# Reading a minibinder interface, mutation by mutation

The target was a cyclic nucleotide-binding domain-containing protein from Pseudomonadota: MNLAELFRHETDLQPLQAGQTLFNEGEKGELMYVLMSGQASIFVRGKLVEIAEAGAMVGEMAMIDDVTRTATVIAMTDCTLLPLDRRRFNFLVQQTPNFALHVMRVIADRLRRVDAIL

The starting design was a 92-residue minibinder: MKRRRRRREKEAEEEMRRQLRLLELILFIEEMMEGGPEDYPDKLEEYRKLLEKAINTKDLKEKKELQEKLIDILEEIEEIKEEEEEEEEEEQ

Predicted complex (target, then binder):
């Protein structure tokens, strides 16, 4: 089960059209997003580092007080996104073990994928 | 040639900082989960200490070594969680 399946019944999704930017590196933002459908490109310092698909998340660093975006996220296809604020994130971690586990697996996958920085 | 090397070193430092922030988020989640520290308290305490050291050191080589150790600890914790899930299924 992935994050998109966990939230499959959510109705308050934010659309993002192909080619639109969700946020840019250096901007402030307090929300994270779960990608519910579509594909989005994640750029760090102008380099494509990931193509996110349903079940991915972006903007998660805002959950630990880092409100400055560390990546640029641009829709590759039409996307729908579930926005989560810090209050809801904390509640989900505390009350829904599967949410916490899936978030940590996404983070771990990102750590394993990055291999060219040093 | 010296300017290209310095730019690459700066980019490596920034990417390492991003990776350490991801490792910080994992610790934040683990400490917020009710079962985390009680299930593997020694491993999580080692993780916390190494993460603090990695954040505070200025030496990129040491940061990289610590980052690798942190990932190893996460893999060990993941194995413990998988074993616990298997034991619970067998008891049912």
């Amino acid at each position: 089960m992935n994050l998109a399946e966990l939230f499959r019944h959510e109705t308050d999704l934010q659309p993002l059209q192909a080619g639109q930017t969700l946020f840019n590196e250096g901007e402030k933002g307090e929300l994270m997003y779960v990608l519910m459908s579509g594909q989005a490109s994640i750029f760090v310092r102008g380099k494509l580092v990931e193509i996110a698909e349903a079940g991915a998340m972006v903007g998660e660093m805002a959950m630990i007080d880092d409100v400055t975006r560390t990546a640029t996220v641009i829709a590759m296809t039409d996307c729908t996104l579930l926005p989560l604020d810090r209050r809801r994130f904390n509640f989900l971690v505390q009350q829904t073990p599967n949410f916490a586990l899936h978030v940590m697996r996404v983070i771990a996958d990102r750590l394993r994928r990055v291999d060219a920085i040093l | 040639m010296k300017r290209r090397r310095r730019r690459r070193e700066k980019e490596a430092e920034e990417e390492m900082r991003r990776q350490l922030r991801l490792l910080e988020l994992i610790l934040f989640i683990e400490e917020m989960m009710e079962g985390g520290p009680e299930d593997y308290p020694d491993k999580l305490e080692e993780y916390r200490k190494l993460l603090e050291k990695a954040i505070n050191t200025k030496d990129l080589k040491e940061k990289k070594e610590l980052q690798e150790k942190l990932i190893d600890i996460l893999e060990e914790i993941e194995e413990i969680k998988e074993e616990e899930e298997e034991e619970e299924e067998e008891e049912q």

The target's site was largely helical and hydrophobic, including Phe89, Met104, Ile107 and Leu111, with Arg112 and the Val44 strand alongside. The binder met it mainly through helices 1 and 3. All structures and outcomes were computed, not measured.

Each variant was built on the working design, the best so far, and compared with it. Mutated residues are the binder's; the residues they contact are the target's.

## 1. p.Gln19Asn and p.Lys81Val

Gln19 in helix 1 touched Leu111, and Lys81 in helix 3 touched Leu101. With both mutations, predicted binding was severely compromised. Both contacts survived, although binder Phe28 lost Ile64. Asparagine and valine favor helices less than the residues they replaced, which may have mattered.

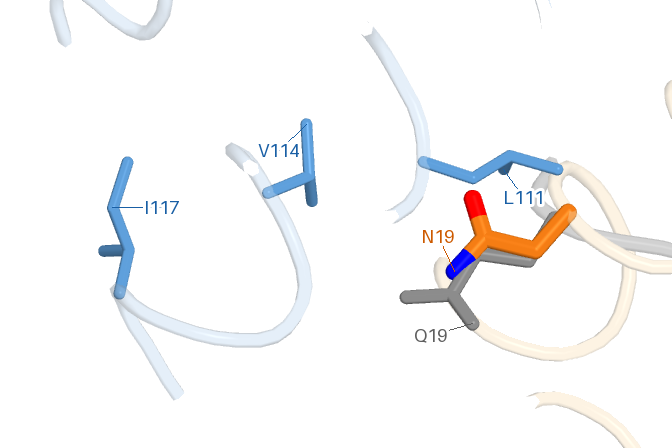
p.Gln19Asn with Leu111, Val114 and Ile117 (old side chain gray, new orange, target blue). Throughout, dashed lines are the polar contacts of just the one model drawn; the discussion ignores those that don't recur across predictions.

## 2. p.Arg18Glu and p.Glu75Ala

Arg18 lay against Val44, while Glu75 formed a salt bridge with Arg112. The predicted change in binding was a large decrease. The binder could not be placed reliably, so the charge reversal and the removed bridge remained only suspects.

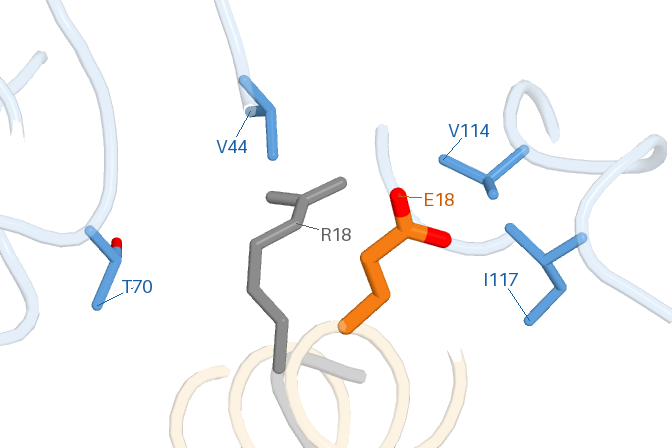
p.Arg18Glu laid onto the earlier pose, with Val44, Thr70 and Val114.

## 3. p.Glu14Gln and p.Glu15Trp

Glu14 rested on Arg45, and Glu15 on Val114. This variant's modelled binding was judged far worse. Gln14 hydrogen-bonded to Arg45 and Trp15 reached Leu118, but binder Phe28 lost Phe89. Tryptophan's bulk may have unsettled the helix.

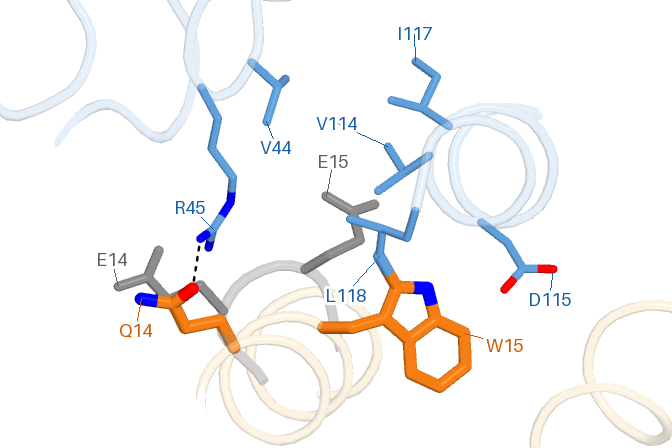
p.Glu15Trp and p.Glu14Gln with Arg45, Val114 and Leu118.

## 4. p.Gln19Phe and p.Ile26Val

Gln19 contacted Leu111, and Ile26, further along helix 1, contacted Ile107. Following these mutations, the complex showed impaired predicted binding. Phe19 spread across Leu111, Val114, Asp115 and Leu118, while Val26 kept Ile107. Either a ring beside charged Asp115 or a smaller residue 26 could have outweighed the added contacts.

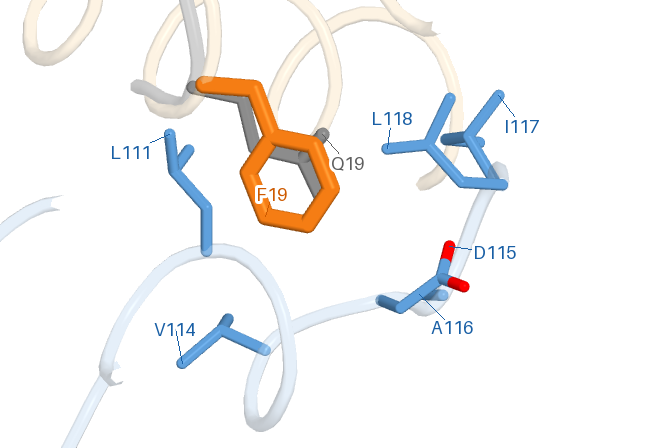
p.Gln19Phe with Leu111, Val114, Asp115 and Leu118.

## 5. p.Glu15Met and p.Ile29Pro

Glu15 touched Val114, while Ile29, late in helix 1, nestled among Phe89, Ala100, Val103 and Met104. The mutations greatly weakened predicted binding. The binder docked differently, with Met15 still on Val114 but Pro29 against Gln94. Proline probably distorted the helix and removed a hydrophobic anchor.

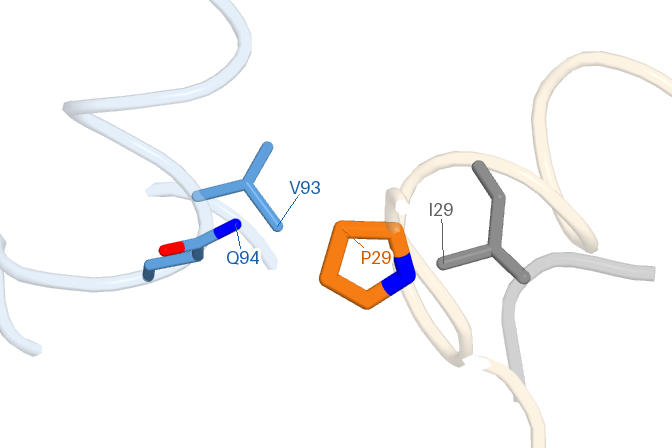
p.Ile29Pro with Val93 and Gln94, the old binder laid onto the new pose.

## 6. p.Glu15Leu and p.Ile71Trp

Glu15 met Val114, and Ile71 in helix 3 only grazed Leu111. In the prediction, this variant looked like a much worse binder. Leu15 found a hydrophobic cluster of Val44, Val49 and Leu118, while Trp71 pressed on Ala108 and Arg112. Crowding by tryptophan was a plausible cause.

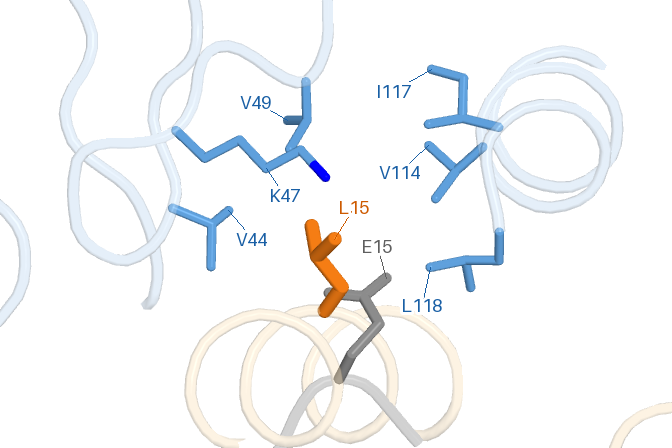
p.Glu15Leu with Val44, Val49, Val114 and Leu118.

## 7. p.Glu15Ile and p.Ile29Asn

Glu15 bordered Val114, and Ile29 filled the patch around Phe89 and Met104. With these mutations, binding would probably be badly compromised. Ile15 stayed on Val114, but the pose changed and Asn29 met Gln94. The resemblance to variant 5 suggested that position 29 needed a sizeable hydrophobic side chain.

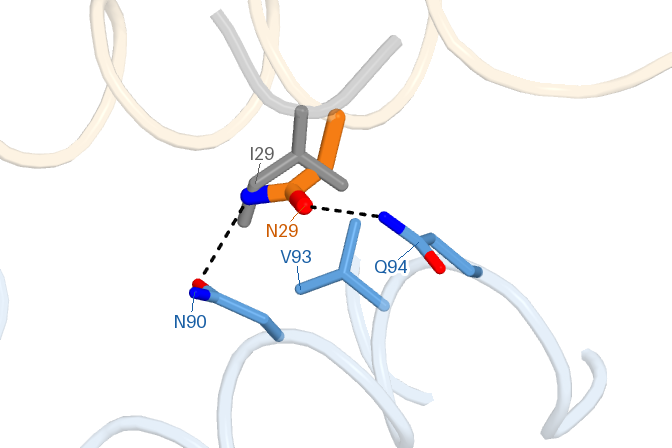
p.Ile29Asn with Asn90, Val93 and Gln94, the old binder laid onto the new pose.

## 8. p.Glu34Pro and p.Glu78Ile

Glu34, in the loop after helix 1, had no consistent partner; Glu78 in helix 3 paired with Arg112. The predicted change in binding was an increase, and this became the working design.

Pro34 settled against Gln94, Ile78 covered Met104 and Arg105, and binder Lys64 gained a salt bridge to Asp115. Isoleucine plausibly suited methionine and arginine's hydrocarbon stem, while proline may have stiffened the loop. Their contributions could not be separated.

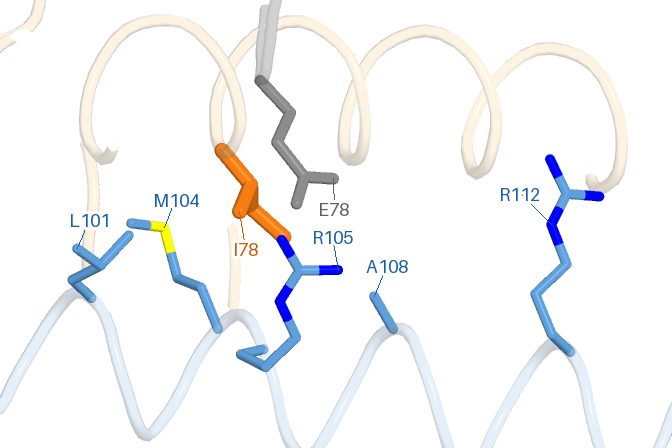
p.Glu78Ile with Met104, Arg105 and Arg112.

## 9. p.Arg21Lys and p.Met32Arg

In helix 1, Arg21 touched Met61 and paired with Asp65; Met32 covered Phe89, Asn90 and Val93. Modelled binding was judged about equivalent, so the working design stayed. Lys21 kept Met61 without the bridge, and Arg32 merely brushed Asn90, Val93 and Gln94. The lost contacts seemed dispensable.

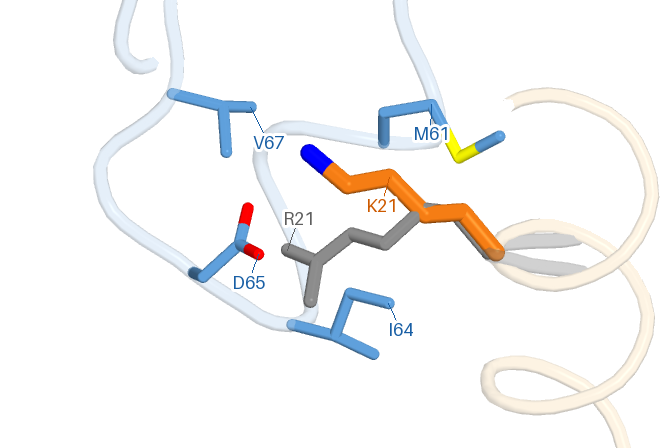
p.Arg21Lys with Met61, Ile64 and Asp65.

## 10. p.Glu15Ile and p.Leu22Ser

Glu15 now paired with Arg45 and touched Val114, while Leu22, midway along helix 1, contacted Glu60, Met61 and Leu111. Following these mutations, the complex showed improved predicted binding, and both were carried forward.

Ile15 joined Val44, Val49 and Leu118; Ser22 retained only Leu111. Burying that hydrophobic cluster may have helped, with serine perhaps making room. Similar packing in variant 6 had accompanied a loss, so neither mutation could take sole credit.

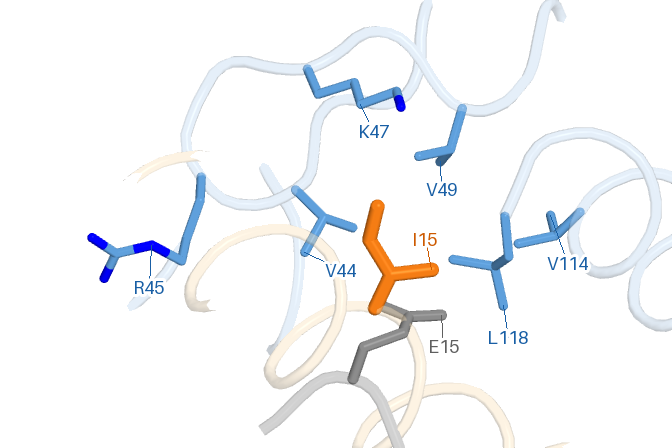
p.Glu15Ile with Val44, Arg45, Val49 and Leu118.

## 11. p.Arg18Ala and p.Met33Leu

Arg18 hydrogen-bonded to Thr70 and touched Ala71, near like-charged Arg110; loop residue Met33 rested on Ala100. The mutations weakened predicted binding. Ala18 scarcely reached Val44, and Leu33 only skimmed Val93 and Ala100. Together with variant 2, this suggested that arginine's reach and hydrogen bonding were useful.

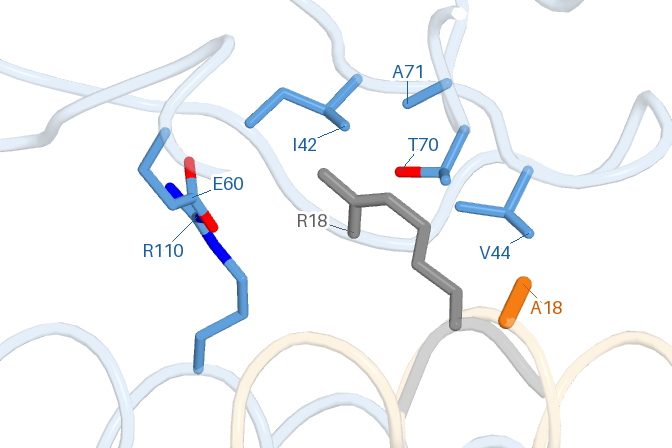
p.Arg18Ala with Val44, Thr70, Ala71 and Arg110.

## 12. p.Glu11Val and p.Leu23Ile

In helix 1, Glu11 brushed Arg45 and Lys47, and Leu23 lay on Leu111. The modelled variant looked like a worse binder. Val11 sat closer against both basic residues, and Ile23 kept Leu111. The contacts offered no explanation, although β-branched side chains can destabilize helices.

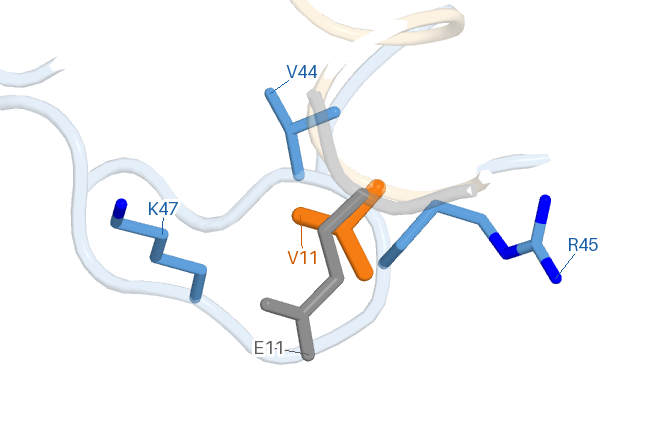
p.Glu11Val with Val44, Arg45 and Lys47.

## 13. p.Glu11Lys and p.Ile26Leu

Glu11 lightly touched Arg45 and Lys47, while Ile26 sat on Met104 and Ile107. With these mutations, binding would probably be compromised. Lys11 grazed Arg45, and Leu26 kept both partners. As variant 4 also replaced Ile26, isoleucine's particular shape may have mattered.

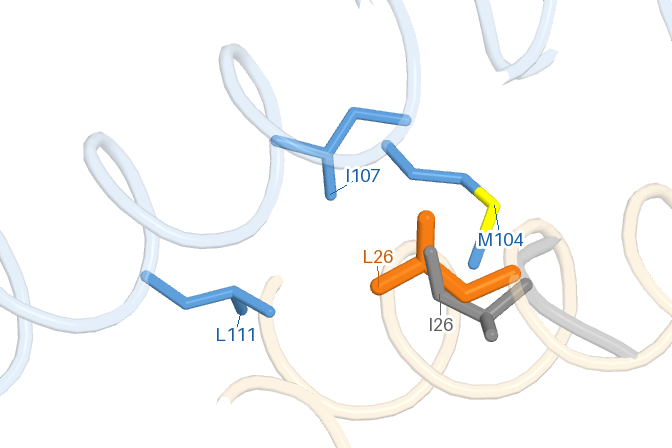
p.Ile26Leu with Met104, Ile107 and Leu111.

## 14. p.Leu25Ser and p.Asp72Tyr

Leu25 in helix 1 spanned Glu60, Ile64 and Ile107; Asp72 in helix 3 paired with Arg112. The predicted change in binding was a decrease. Ser25 kept only Ile64, and Tyr72 found no lasting partner. Lost hydrophobic burial, the lost salt bridge, or both were probably responsible.

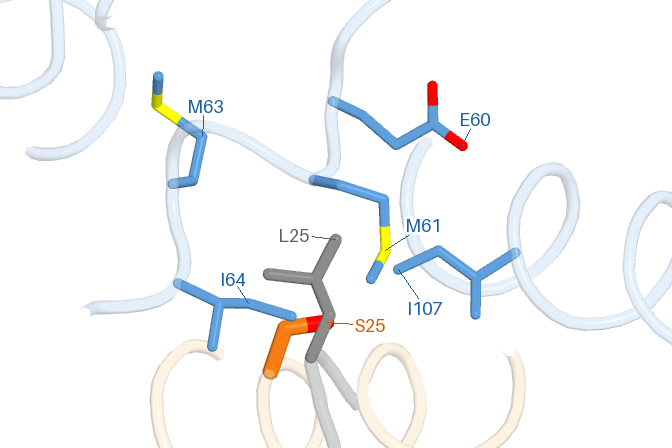
p.Leu25Ser with Glu60, Ile64 and Ile107.

## 15. p.Lys10Gly and p.Glu11Arg

Early in helix 1, Lys10 skimmed Arg45, and Glu11 skimmed Arg45 and Lys47. Modelled binding was judged roughly equivalent, and neither mutation was kept. Gly10 remained marginal, while Arg11 lay against Arg45 and Lys47. This edge apparently tolerated positive charge, making Lys11 a less likely cause in variant 13.

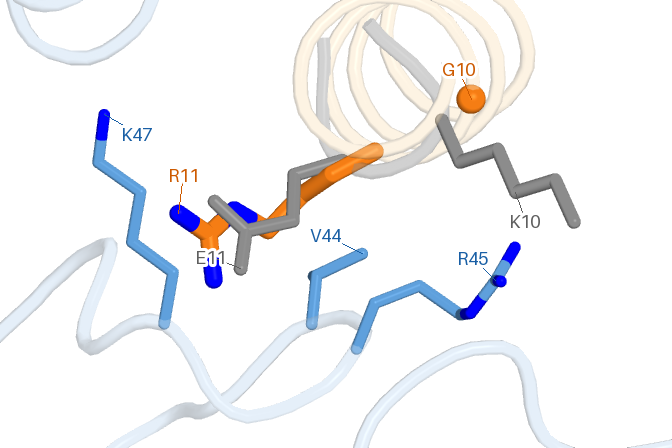
p.Glu11Arg and p.Lys10Gly with Val44, Arg45 and Lys47.

## 16. p.Lys64Val and p.Glu82Tyr

In helix 3, Lys64 paired with Asp115 and touched Leu118; Glu82 paired with Arg105 and touched Leu101. Following these mutations, the complex showed greatly impaired predicted binding. Neither replacement held a contact, the pose shifted, and binder Ile15 lost Val44. The two salt bridges had probably helped position the binder.

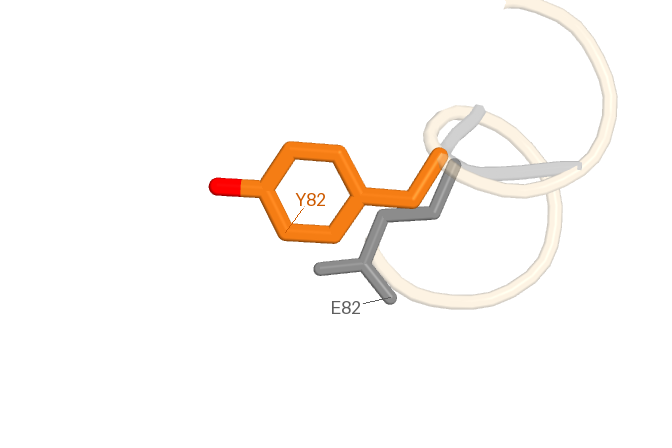
p.Glu82Tyr, the old binder laid onto the new pose, with no target residue close enough to draw.

## 17. p.Met16Leu and p.Arg21Lys

In helix 1, Met16 touched Leu118, and Arg21 touched Met61. The mutations left predicted binding essentially unchanged and were not kept. Leu16 retained Leu118, while Lys21 added Thr70 and a salt bridge to Asp66. As in variant 9, either basic residue seemed adequate at position 21.

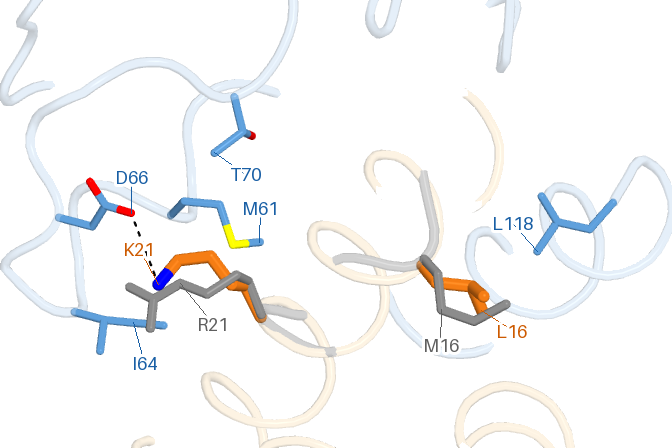
p.Arg21Lys and p.Met16Leu with Met61, Asp66, Thr70 and Leu118.

## The final design

Variant 10 was best overall, with a confidently modelled interface and far better predicted binding than the start. It carried p.Glu15Ile, p.Leu22Ser, p.Glu34Pro and p.Glu78Ile: MKRRRRRREKEAEEIMRRQLRSLELILFIEEMMPGGPEDYPDKLEEYRKLLEKAINTKDLKEKKELQEKLIDILEEIIEIKEEEEEEEEEEQ

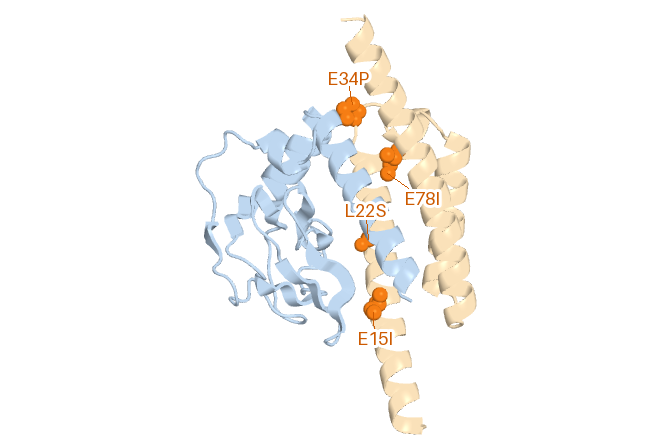
The final complex, target pale blue and binder pale orange, with side chains differing from the start as orange spheres.

## What this target wants

Because mutations came in pairs, each preference was an inference. The predictions favored aliphatic side chains along binder helix 1: Ile29 against Phe89 and Met104, Ile26 against Met104 and Ile107, Leu25 against Ile64 and Ile107, and Ile15 against Val44, Val49 and Leu118, alongside a small Ser22. They also favored keeping binder Arg18 by Thr70 and Gln19 by Leu111, with Pro34 in the loop by Gln94.

On binder helix 3, they favored Ile78 over Met104, flanked by complementary charges: Lys64 for Asp115, Asp72 and Glu75 for Arg112, and Glu82 for Arg105. Binder positions 10, 16, 21 and 32 appeared more forgiving.

The predictions argued against proline or a small polar residue at binder position 29, shrinking positions 18 or 25, and stripping helix 3 of those charges. Every variant that introduced an aromatic ring was also predicted to bind less well, even when it added contacts.